Engineer: The target is the cyanophage baseplate Pam3 plug gp18 domain-containing protein from Eubacteriales: MTGYLLPVTGETWQVMTLDLSIGGEPFHAQAELRYLPAADQWFFSLWDHAAGELLVNMIPLICSRGEMNDLLRPFRHLRNGKGAGSLLCLRGTEEPSTRDPAGENLAEFRLLFLDEIPDEN

The starting nanobody, numbered sequentially along its chain, is: QVQLQESGGGLVQAGGSLRLTCALSERISSTFLLGWFRQPPGKEREFVASLIVESGITHYTDSVKGRFTISRDNAENTLYLQMNSLKTEDTAVYYCAALARVPGSGYTLEFYWGQGTQVTVSS

Computed backbone of the complex, before any changes:
């Protein structure tokens, strides 16, 4: 199992490419983070970079609290059942907080992308 | 490569307590996340608890919250799981895990697993 800490910045619109292996298959992904001021909320999108195909469109970044919260759990059916990986938004700096990512605080979080989940239904 | 070794498992009556210990071969400060997972009889491995090393923030699966405590001792390179008010449903093989940075590979992390320790809770 491999994890990736997404290299986030302070830019309100960020795009990054990831060379992943999901379900034992190469996955050349493009991740997008976008801040929408009207909602005071960060959103995540995921593309198949090679195919130019949108897989996950604008889901809110919600910080894990009591339980680990896999933001990509609803998308495990994608790529012929191989899924799109798992995404965790974790607070990785400073004192504990229940805040989600918002306009000025994205750097307080760690976006961990995982290529598998040992937890099956 | 991080190697992990669990100990402290055993047989205990319901309502009892156990403390699991996990010795790490690398400094805890070089890891991103430490955790405990378990595999109940005939079921898949499931998440129990985690600790983000940088922040000290912990997460628990709902069924153990308030009864289990994950903690660490950086000087001893040791991770703990204190399990109180044990239930028969807690019977499983318990695994410690570390998510650590791979030297020379940039931002890539790898999971490393222990061999597991059996916990059996009898009524």
């Amino acid at each position: 199992m491999t994890g990736y800490l997404l290299p986030v910045t302070g830019e309100t619109w960020q795009v990054m490419t990831l060379d992943l292996s999901i379900g034992g298959e190469p996955f050349h992904a493009q991740a997008e983070l976008r801040y929408l001021p009207a909602a005071d909320q960060w959103f995540f999108s995921l593309w198949d970079h090679a195919a130019g195909e949108l897989l996950v469109n604008m889901i809110p970044l919600i910080c894990s609290r009591g339980e680990m919260n896999d933001l990509l759990r609803p998308f495990r059916h994608l790529r012929n059942g191989k899924g799109a990986g798992s995404l965790l938004c974790l607070r990785g700096t400073e004192e504990p907080s229940t805040r989600d990512p918002a306009g000025e605080n994205l750097a307080e979080f760690r976006l961990l992308f995982l290529d598998e989940i040992p937890d099956e239904n | 490569q991080v190697q992990l070794q669990e100990s402290g498992g055993g047989l205990v009556q319901a309502g009892g307590s156990l403390r699991l210990t996990c010795a790490l071969s690398e400094r805890i400060s070089s890891t991103f996340l430490l955790g405990w997972f378990r595999q109940p009889p005939g079921k898949e491995r499931e998440f129990v608890a985690s600790l983000i090393v940088e922040s000290g923030i912990t997460h628990y699966t709902d069924s153990v919250k308030g009864r289990f405590t994950i903690s660490r001792d950086n000087a001893e390179n040791t991770l703990y799981l204190q399990m109180n008010s044990l239930k028969t449903e807690d019977t499983a093989v318990y695994y410690c895990a570390a998510l650590a940075r791979v030297p020379g590979s940039g931002y890539t992390l790898e999971f490393y697993w222990g061999q597991g320790t059996q916990v059996t809770v009898s009524s």

Analyst: All structures and outcomes here are a model's predictions, plausible but unconfirmed by measurement.

Engineer: How does the replacement S55Y in the binder's CDR2 fare?

Analyst: It scores far below the starting design, which remains our template, the best design so far. Ser55 hydrogen-bonds to the backbone of the target's Arg91, whereas the tyrosine candidate has no reliable pose. Tyrosine also has a hydroxyl, but at the end of a bulky ring, probably too far out to make the same bond.

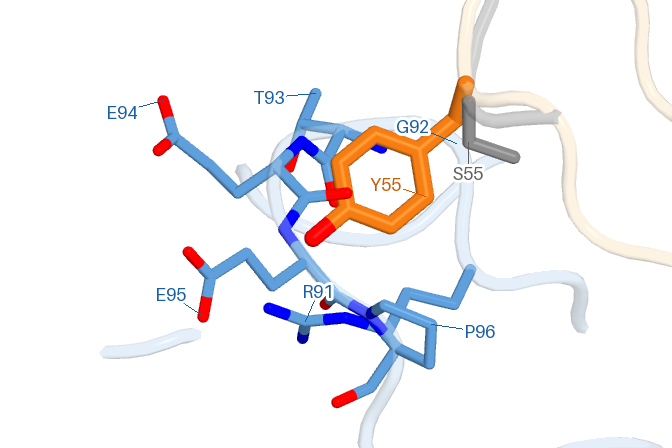
S55Y near target residues Arg91 to Pro96, laid onto the template's pose, with the old side chain gray, the new one orange and the target blue. Dashes in these pictures mark polar contacts in a single prediction; the text goes by what most predictions agree on, which may be fewer bonds.

Engineer: And tyrosine one position earlier, E54Y?

Analyst: Predicted binding is sharply reduced. The binder's Glu54 forms a salt bridge with the target's Arg110, and a neutral tyrosine cannot supply that charge pairing. The model finds no convincing placement for this candidate, so the missing charge is a likely cause only.

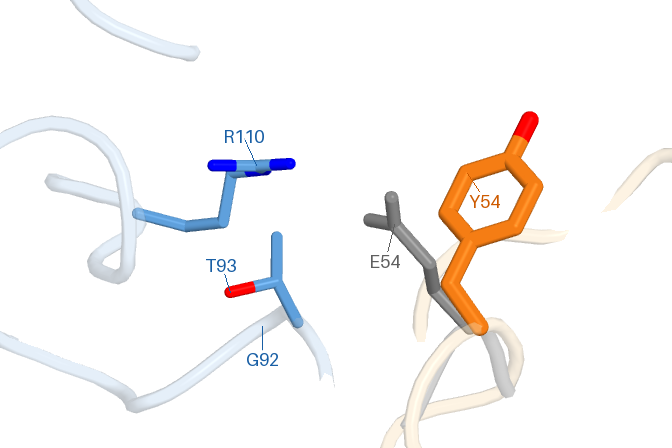
E54Y laid onto the template's pose, with the target's Gly92, Thr93 and Arg110.

Engineer: What does T108N do in CDR3?

Analyst: That candidate scores below the template. Thr108 only grazes the target's Thr2, Gly3 and Tyr4, yet with asparagine the pose becomes uncertain. Those light contacts do not explain the drop, though asparagine is more polar and less inclined than threonine to sit in an extended strand.

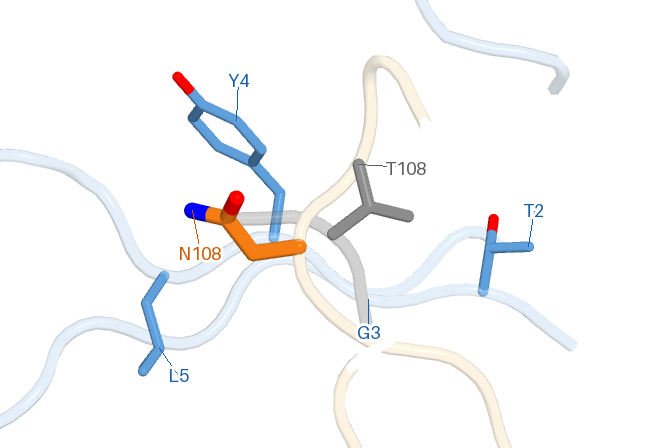
T108N beside the target's Thr2, Gly3, Tyr4 and Leu5.

Engineer: Back in CDR2, what about I52F?

Analyst: It falls far below the template. Ile52 rests against Leu90, in one of the target's strands, and no dependable pose emerges with phenylalanine. Both side chains are hydrophobic, so I suspect shape: the larger, rigid ring may not fit where isoleucine does.

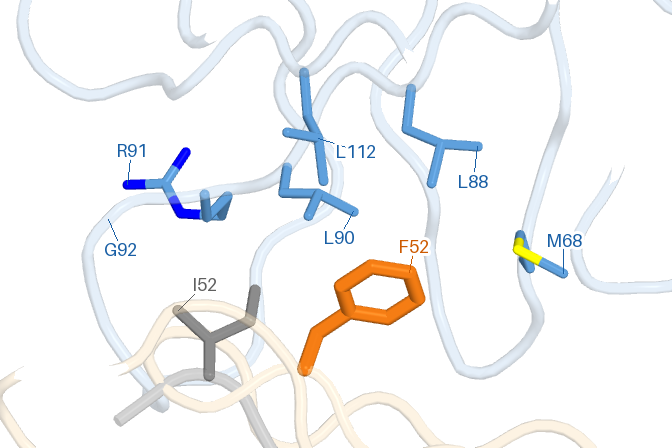
I52F with the target's Met68, Leu88, Leu90 and Leu112.

Engineer: What happens with E54R?

Analyst: There is a large reduction in predicted binding, and the model cannot place the binder with confidence. The replacement puts a positive charge where glutamate pairs with the target's Arg110, inviting repulsion. Taken with the tyrosine result, it suggests that this position needs its negative charge.

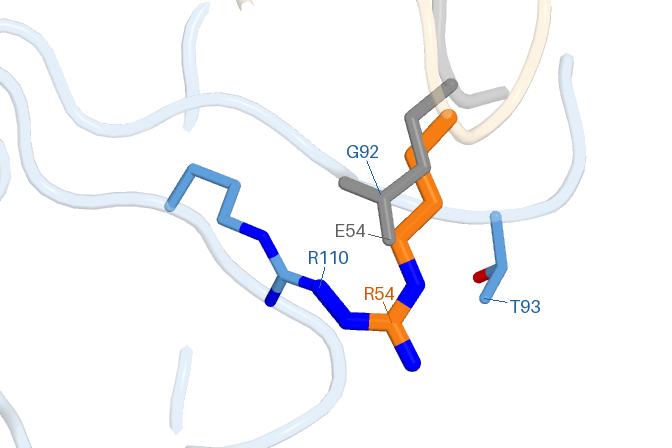
E54R near the target's Gly92, Thr93 and Arg110.

Engineer: How does an acid next door, S55D, compare?

Analyst: It scores below the template. Asp55 forms a salt bridge with the target's Arg110 but gives up serine's hydrogen bond to the Arg91 backbone. The binder's Ile57 and Tyr107 pick up the target's Thr93 and Pro7, respectively. Meanwhile binder Phe32 leaves target Leu90, and binder His59 loses both its packing on target Ser64 and its bond to the Arg65 backbone. The new charge pair apparently cannot repay those losses.

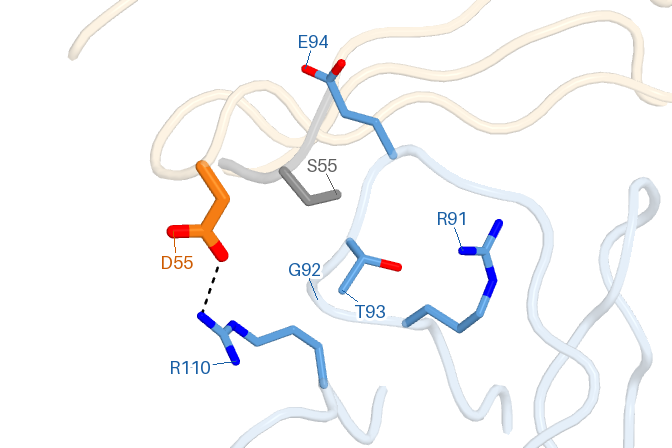
S55D with the target's Arg91, Gly92, Thr93 and Arg110.

Engineer: And the neutral amide, S55N?

Analyst: Predicted binding is reduced here too. Asn55 bonds to the target backbone at Gly92 instead of Arg91, and the binder's Ile57 gains target Thr93. Binder Phe32 again loses target Leu90, while binder His59 loses its hydrogen bond and packing with target Arg65. Even a slightly longer polar side chain seems to unsettle contacts well beyond its own.

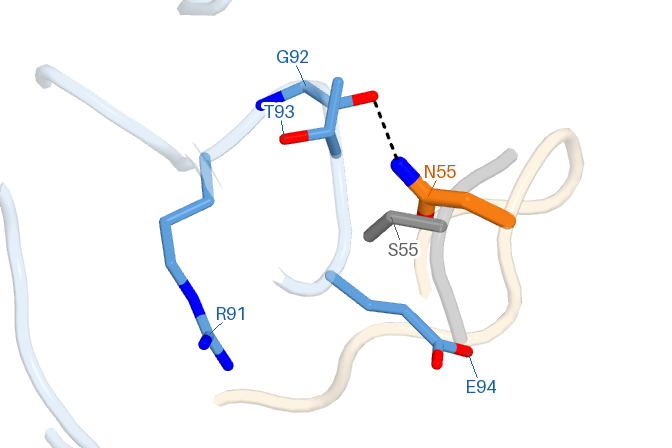
S55N beside the target's Arg91, Gly92, Thr93 and Glu94.

Engineer: What comes of T108I in CDR3?

Analyst: Predicted binding is improved, and this candidate becomes the template. Where threonine only brushes the target, Ile108 packs against its Tyr4, and the binder's Phe32 adds a contact with target Leu112. Isoleucine keeps threonine's strand-friendly branching near the backbone and offers more nonpolar surface to the ring. Asparagine has neither feature, which could account for both results.

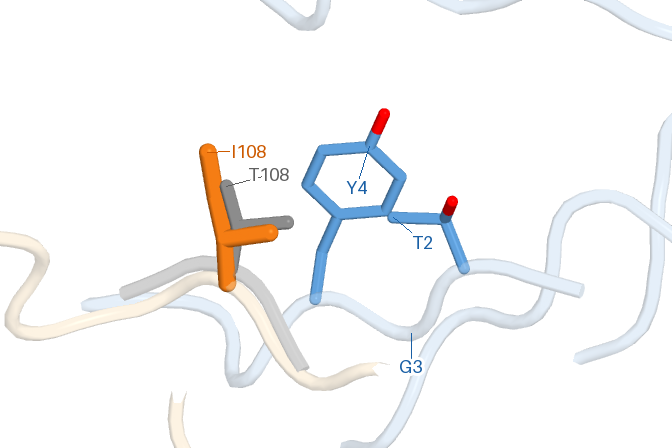
T108I with the target's Thr2, Gly3 and Tyr4.

Engineer: With Ile108 in place, how does L109W do?

Analyst: It scores far below the new template. The binder's Leu109 makes a backbone-to-backbone hydrogen bond with the target's Gly3 and packs on both Gly3 and Leu5. Tryptophan retains the bond and the Leu5 contact but loses the packing on Gly3. That looks modest for so large a drop, so the bulky ring may also fit poorly.

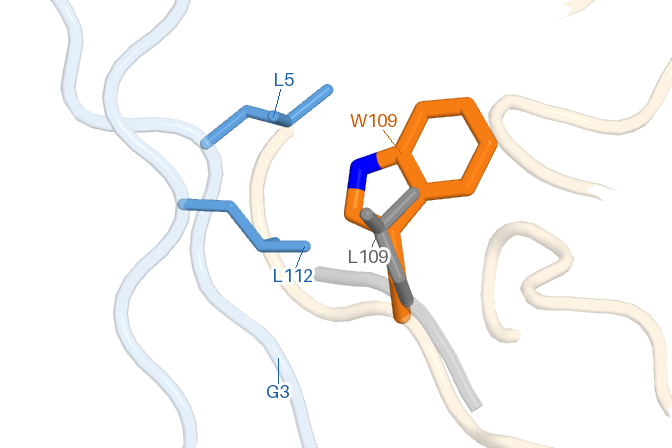
L109W among the target's Gly3, Leu5 and Leu112.

Engineer: What about Y107N in the same loop?

Analyst: This one scores above the template and takes its place. The binder's Tyr107 bonds backbone to backbone with the target's Leu5 and, with Ile108 present, packs on target Pro7. Asn107 keeps the bond and sheds the packing, while the binder's Phe47 loses contact with target Asp119. Lost contacts do not explain a gain, but the result suggests that the ring is dispensable while the backbone pairing holds.

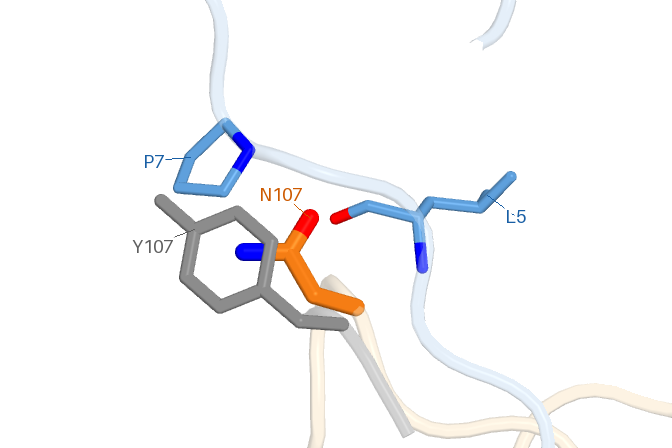
Y107N next to the target's Leu5 and Pro7.

Engineer: Building on Asn107 and Ile108, what does G106S change?

Analyst: Predicted binding is essentially unchanged, so the template keeps glycine. The binder's Gly106 has no consistent contact with the target, and serine just skims target Leu5. This CDR3 position seems to accept a small side chain without benefiting from it.

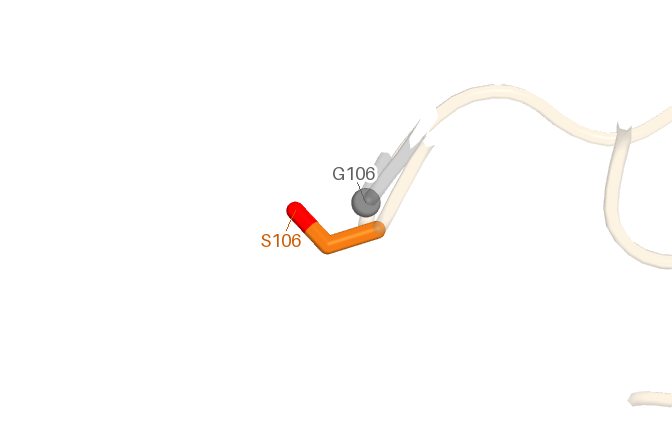
S106 replacing glycine in G106S, with no target residue near enough to draw.

Engineer: How does a hydrophobic replacement in CDR2, S55L, turn out?

Analyst: It lands far below the template. Ser55 bonds to the target's Arg91 backbone and by now also nestles against Gly92 and Thr93. Leu55 packs on target Leu90 instead, and the pose shifts. Binder Glu54 takes over the bond to Arg91 and touches Leu90, while binder Ile52 moves from Leu90 to target Met68. The binder's Phe32 and Phe47 lose Leu90 and Met68, respectively. All four replacements here point to a site suited to serine's small size and short hydrogen-bonding reach.

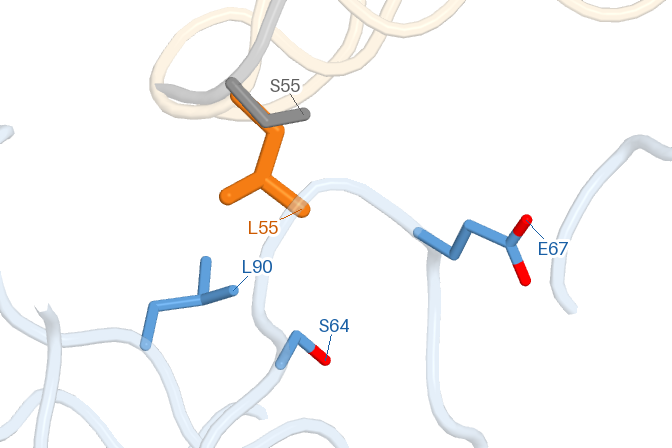
S55L with the target's Ser64, Glu67 and Leu90, the template laid onto the candidate's pose.

Engineer: And L109T in CDR3?

Analyst: Predicted binding is greatly reduced, with no trustworthy pose. Threonine is shorter and more polar than leucine and probably cannot cover the target's Gly3 and Leu5 as well. Since tryptophan also fares badly, the site appears to want a nonpolar side chain of about leucine's size.

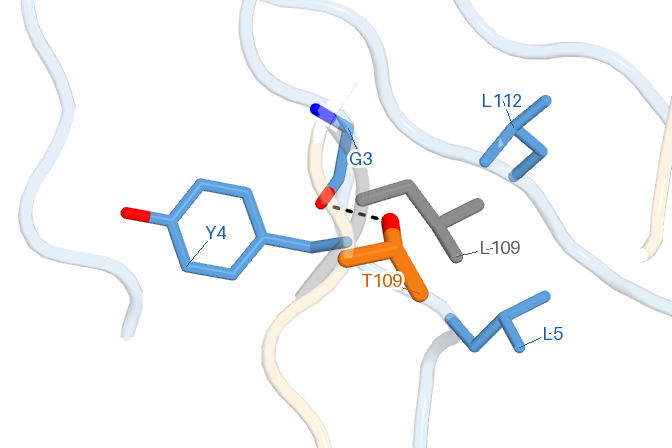
L109T near the target's Gly3, Tyr4, Leu5 and Leu112.

Engineer: Over in CDR1, what is the effect of F32S?

Analyst: The candidate scores far below the template. Phe32 lies against the target's Leu5, Leu90, Arg110 and Leu112, spanning a mostly hydrophobic patch of strands. With serine the model settles on no clear pose. Removing the ring presumably leaves that patch poorly covered.

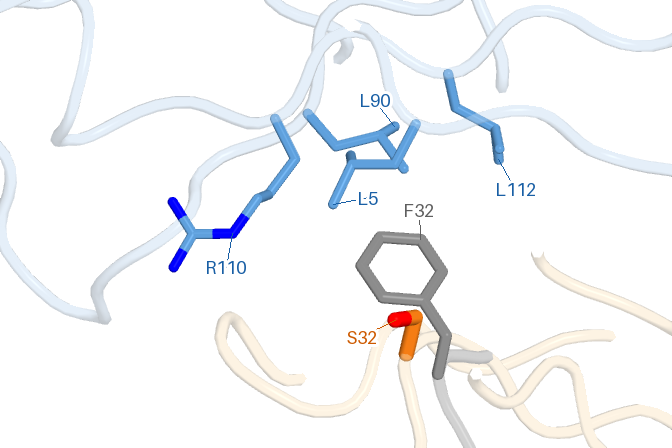
F32S facing the target's Leu5, Leu90, Arg110 and Leu112.

Engineer: What about a longer side chain there, F32R?

Analyst: Predicted binding is again heavily reduced, and the placement stays uncertain. Arginine has bulk, but in phenylalanine's spot it would carry a positive charge among the target's leucines and close to its Arg110. Together, the two replacements suggest that this position needs a large nonpolar surface.

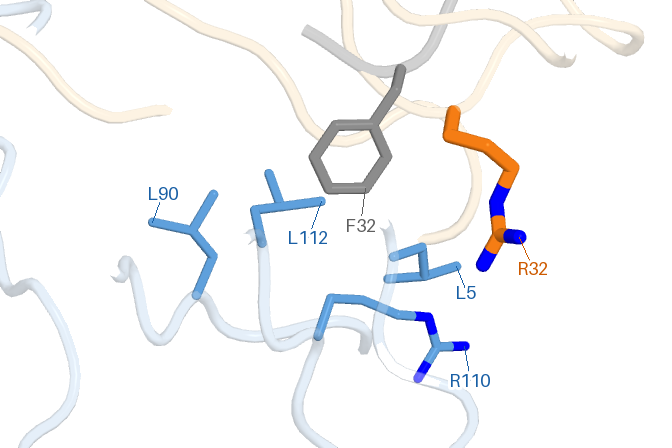
F32R with the target's Leu5, Leu90, Arg110 and Leu112.

Engineer: How does I52L compare in CDR2?

Analyst: It scores about level with the template, which retains isoleucine. Ile52 packs on the target's Leu90, whereas leucine only lightly meets Leu90, Arg91 and Gly92. The binder's Phe32 also loses target Leu90, while its His59 gains target Glu67. An aliphatic side chain of the same size seems tolerable where phenylalanine is not.

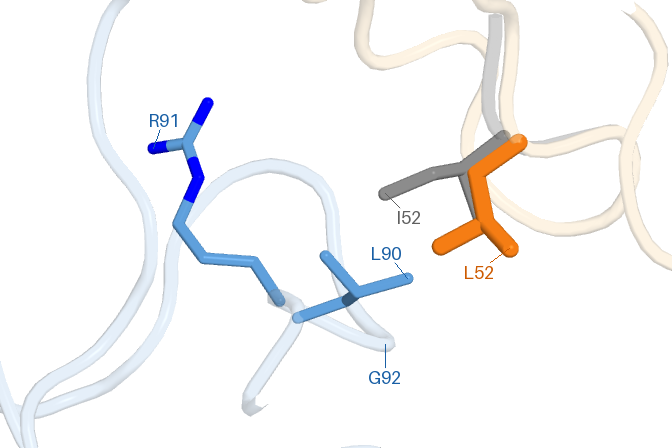
I52L beside the target's Leu90, Arg91 and Gly92.

Engineer: What does F111W give in CDR3?

Analyst: Predicted binding is reduced. Both Phe111 and Trp111 pack on the target's Met1 and form a backbone-to-backbone hydrogen bond with it. With the same contacts on either side, the cause is unclear, although the larger ring may sit less comfortably.

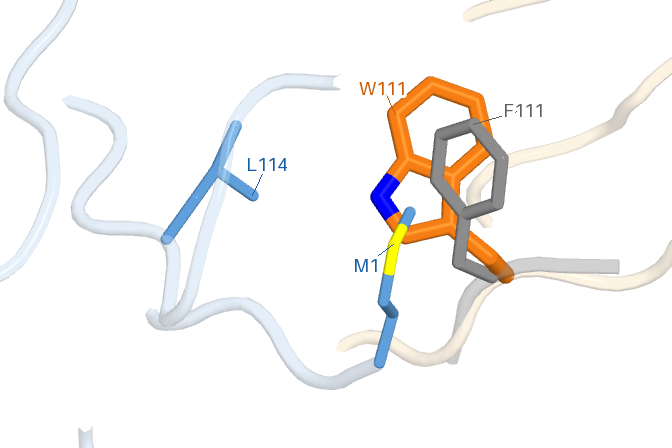
F111W with the target's Met1 and Leu114.

Engineer: And L33I in CDR1?

Analyst: It scores far below the template. The binder's Leu33 packs on the target's Met68, but isoleucine makes only glancing contact with Met68, Leu90 and Leu112. The binder's framework residue Phe47 loses Met68 as well. Moving the branch toward the backbone probably spoils the fit around that methionine, despite the identical composition.

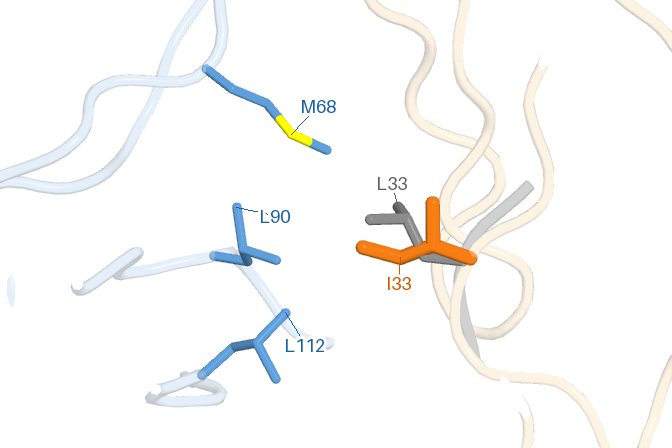
L33I near the target's Met68, Leu90 and Leu112.

Engineer: Which design comes out best overall?

Analyst: The template carrying Y107N+T108I, which scores far above the starting nanobody, though its predicted interface is only moderately confident. Its sequence is: QVQLQESGGGLVQAGGSLRLTCALSERISSTFLLGWFRQPPGKEREFVASLIVESGITHYTDSVKGRFTISRDNAENTLYLQMNSLKTEDTAVYYCAALARVPGSGNILEFYWGQGTQVTVSS

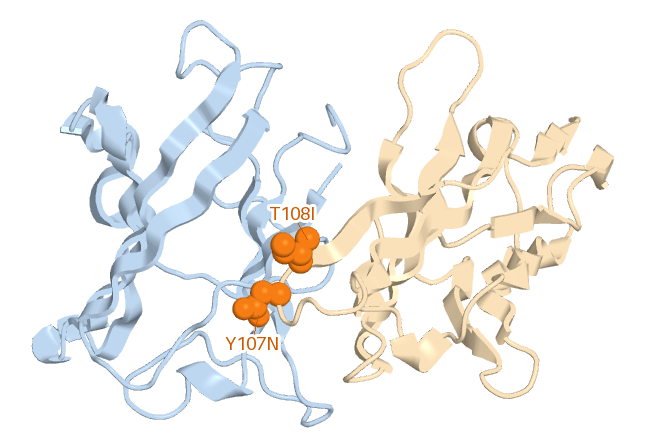
The whole final complex, with the target pale blue, the binder pale orange and the side chains changed by Y107N+T108I as orange spheres.

Engineer: So what does this target want from a binder?

Analyst: The predictions favor a CDR3 that runs along the target's first residues, with binder positions 107, 109 and 111 bonding backbone to backbone with Leu5, Gly3 and Met1. They prefer asparagine over tyrosine at 107, isoleucine at 108 against target Tyr4, leucine at 109 and phenylalanine at 111.

They also favor closely fitted nonpolar side chains: binder Phe32 over the target's Leu5, Leu90 and Leu112, binder Leu33 on target Met68, and isoleucine or leucine at 52 near target Leu90. The preferred polar anchors are binder Glu54, paired with target Arg110, and the small Ser55, bonded to the target's Arg91 backbone. Binder Phe47, His59, Tyr60 and Asp62 meet the target loop from Ser64 to Met68, but no candidate replaces them, so their preferences remain open.

The predictions argue against larger rings at binder positions 52, 109 and 111, and against the polar replacements tried at 32, 108 and 109. They also disfavor isoleucine at 33, removing the negative charge at 54 and enlarging the serine at 55.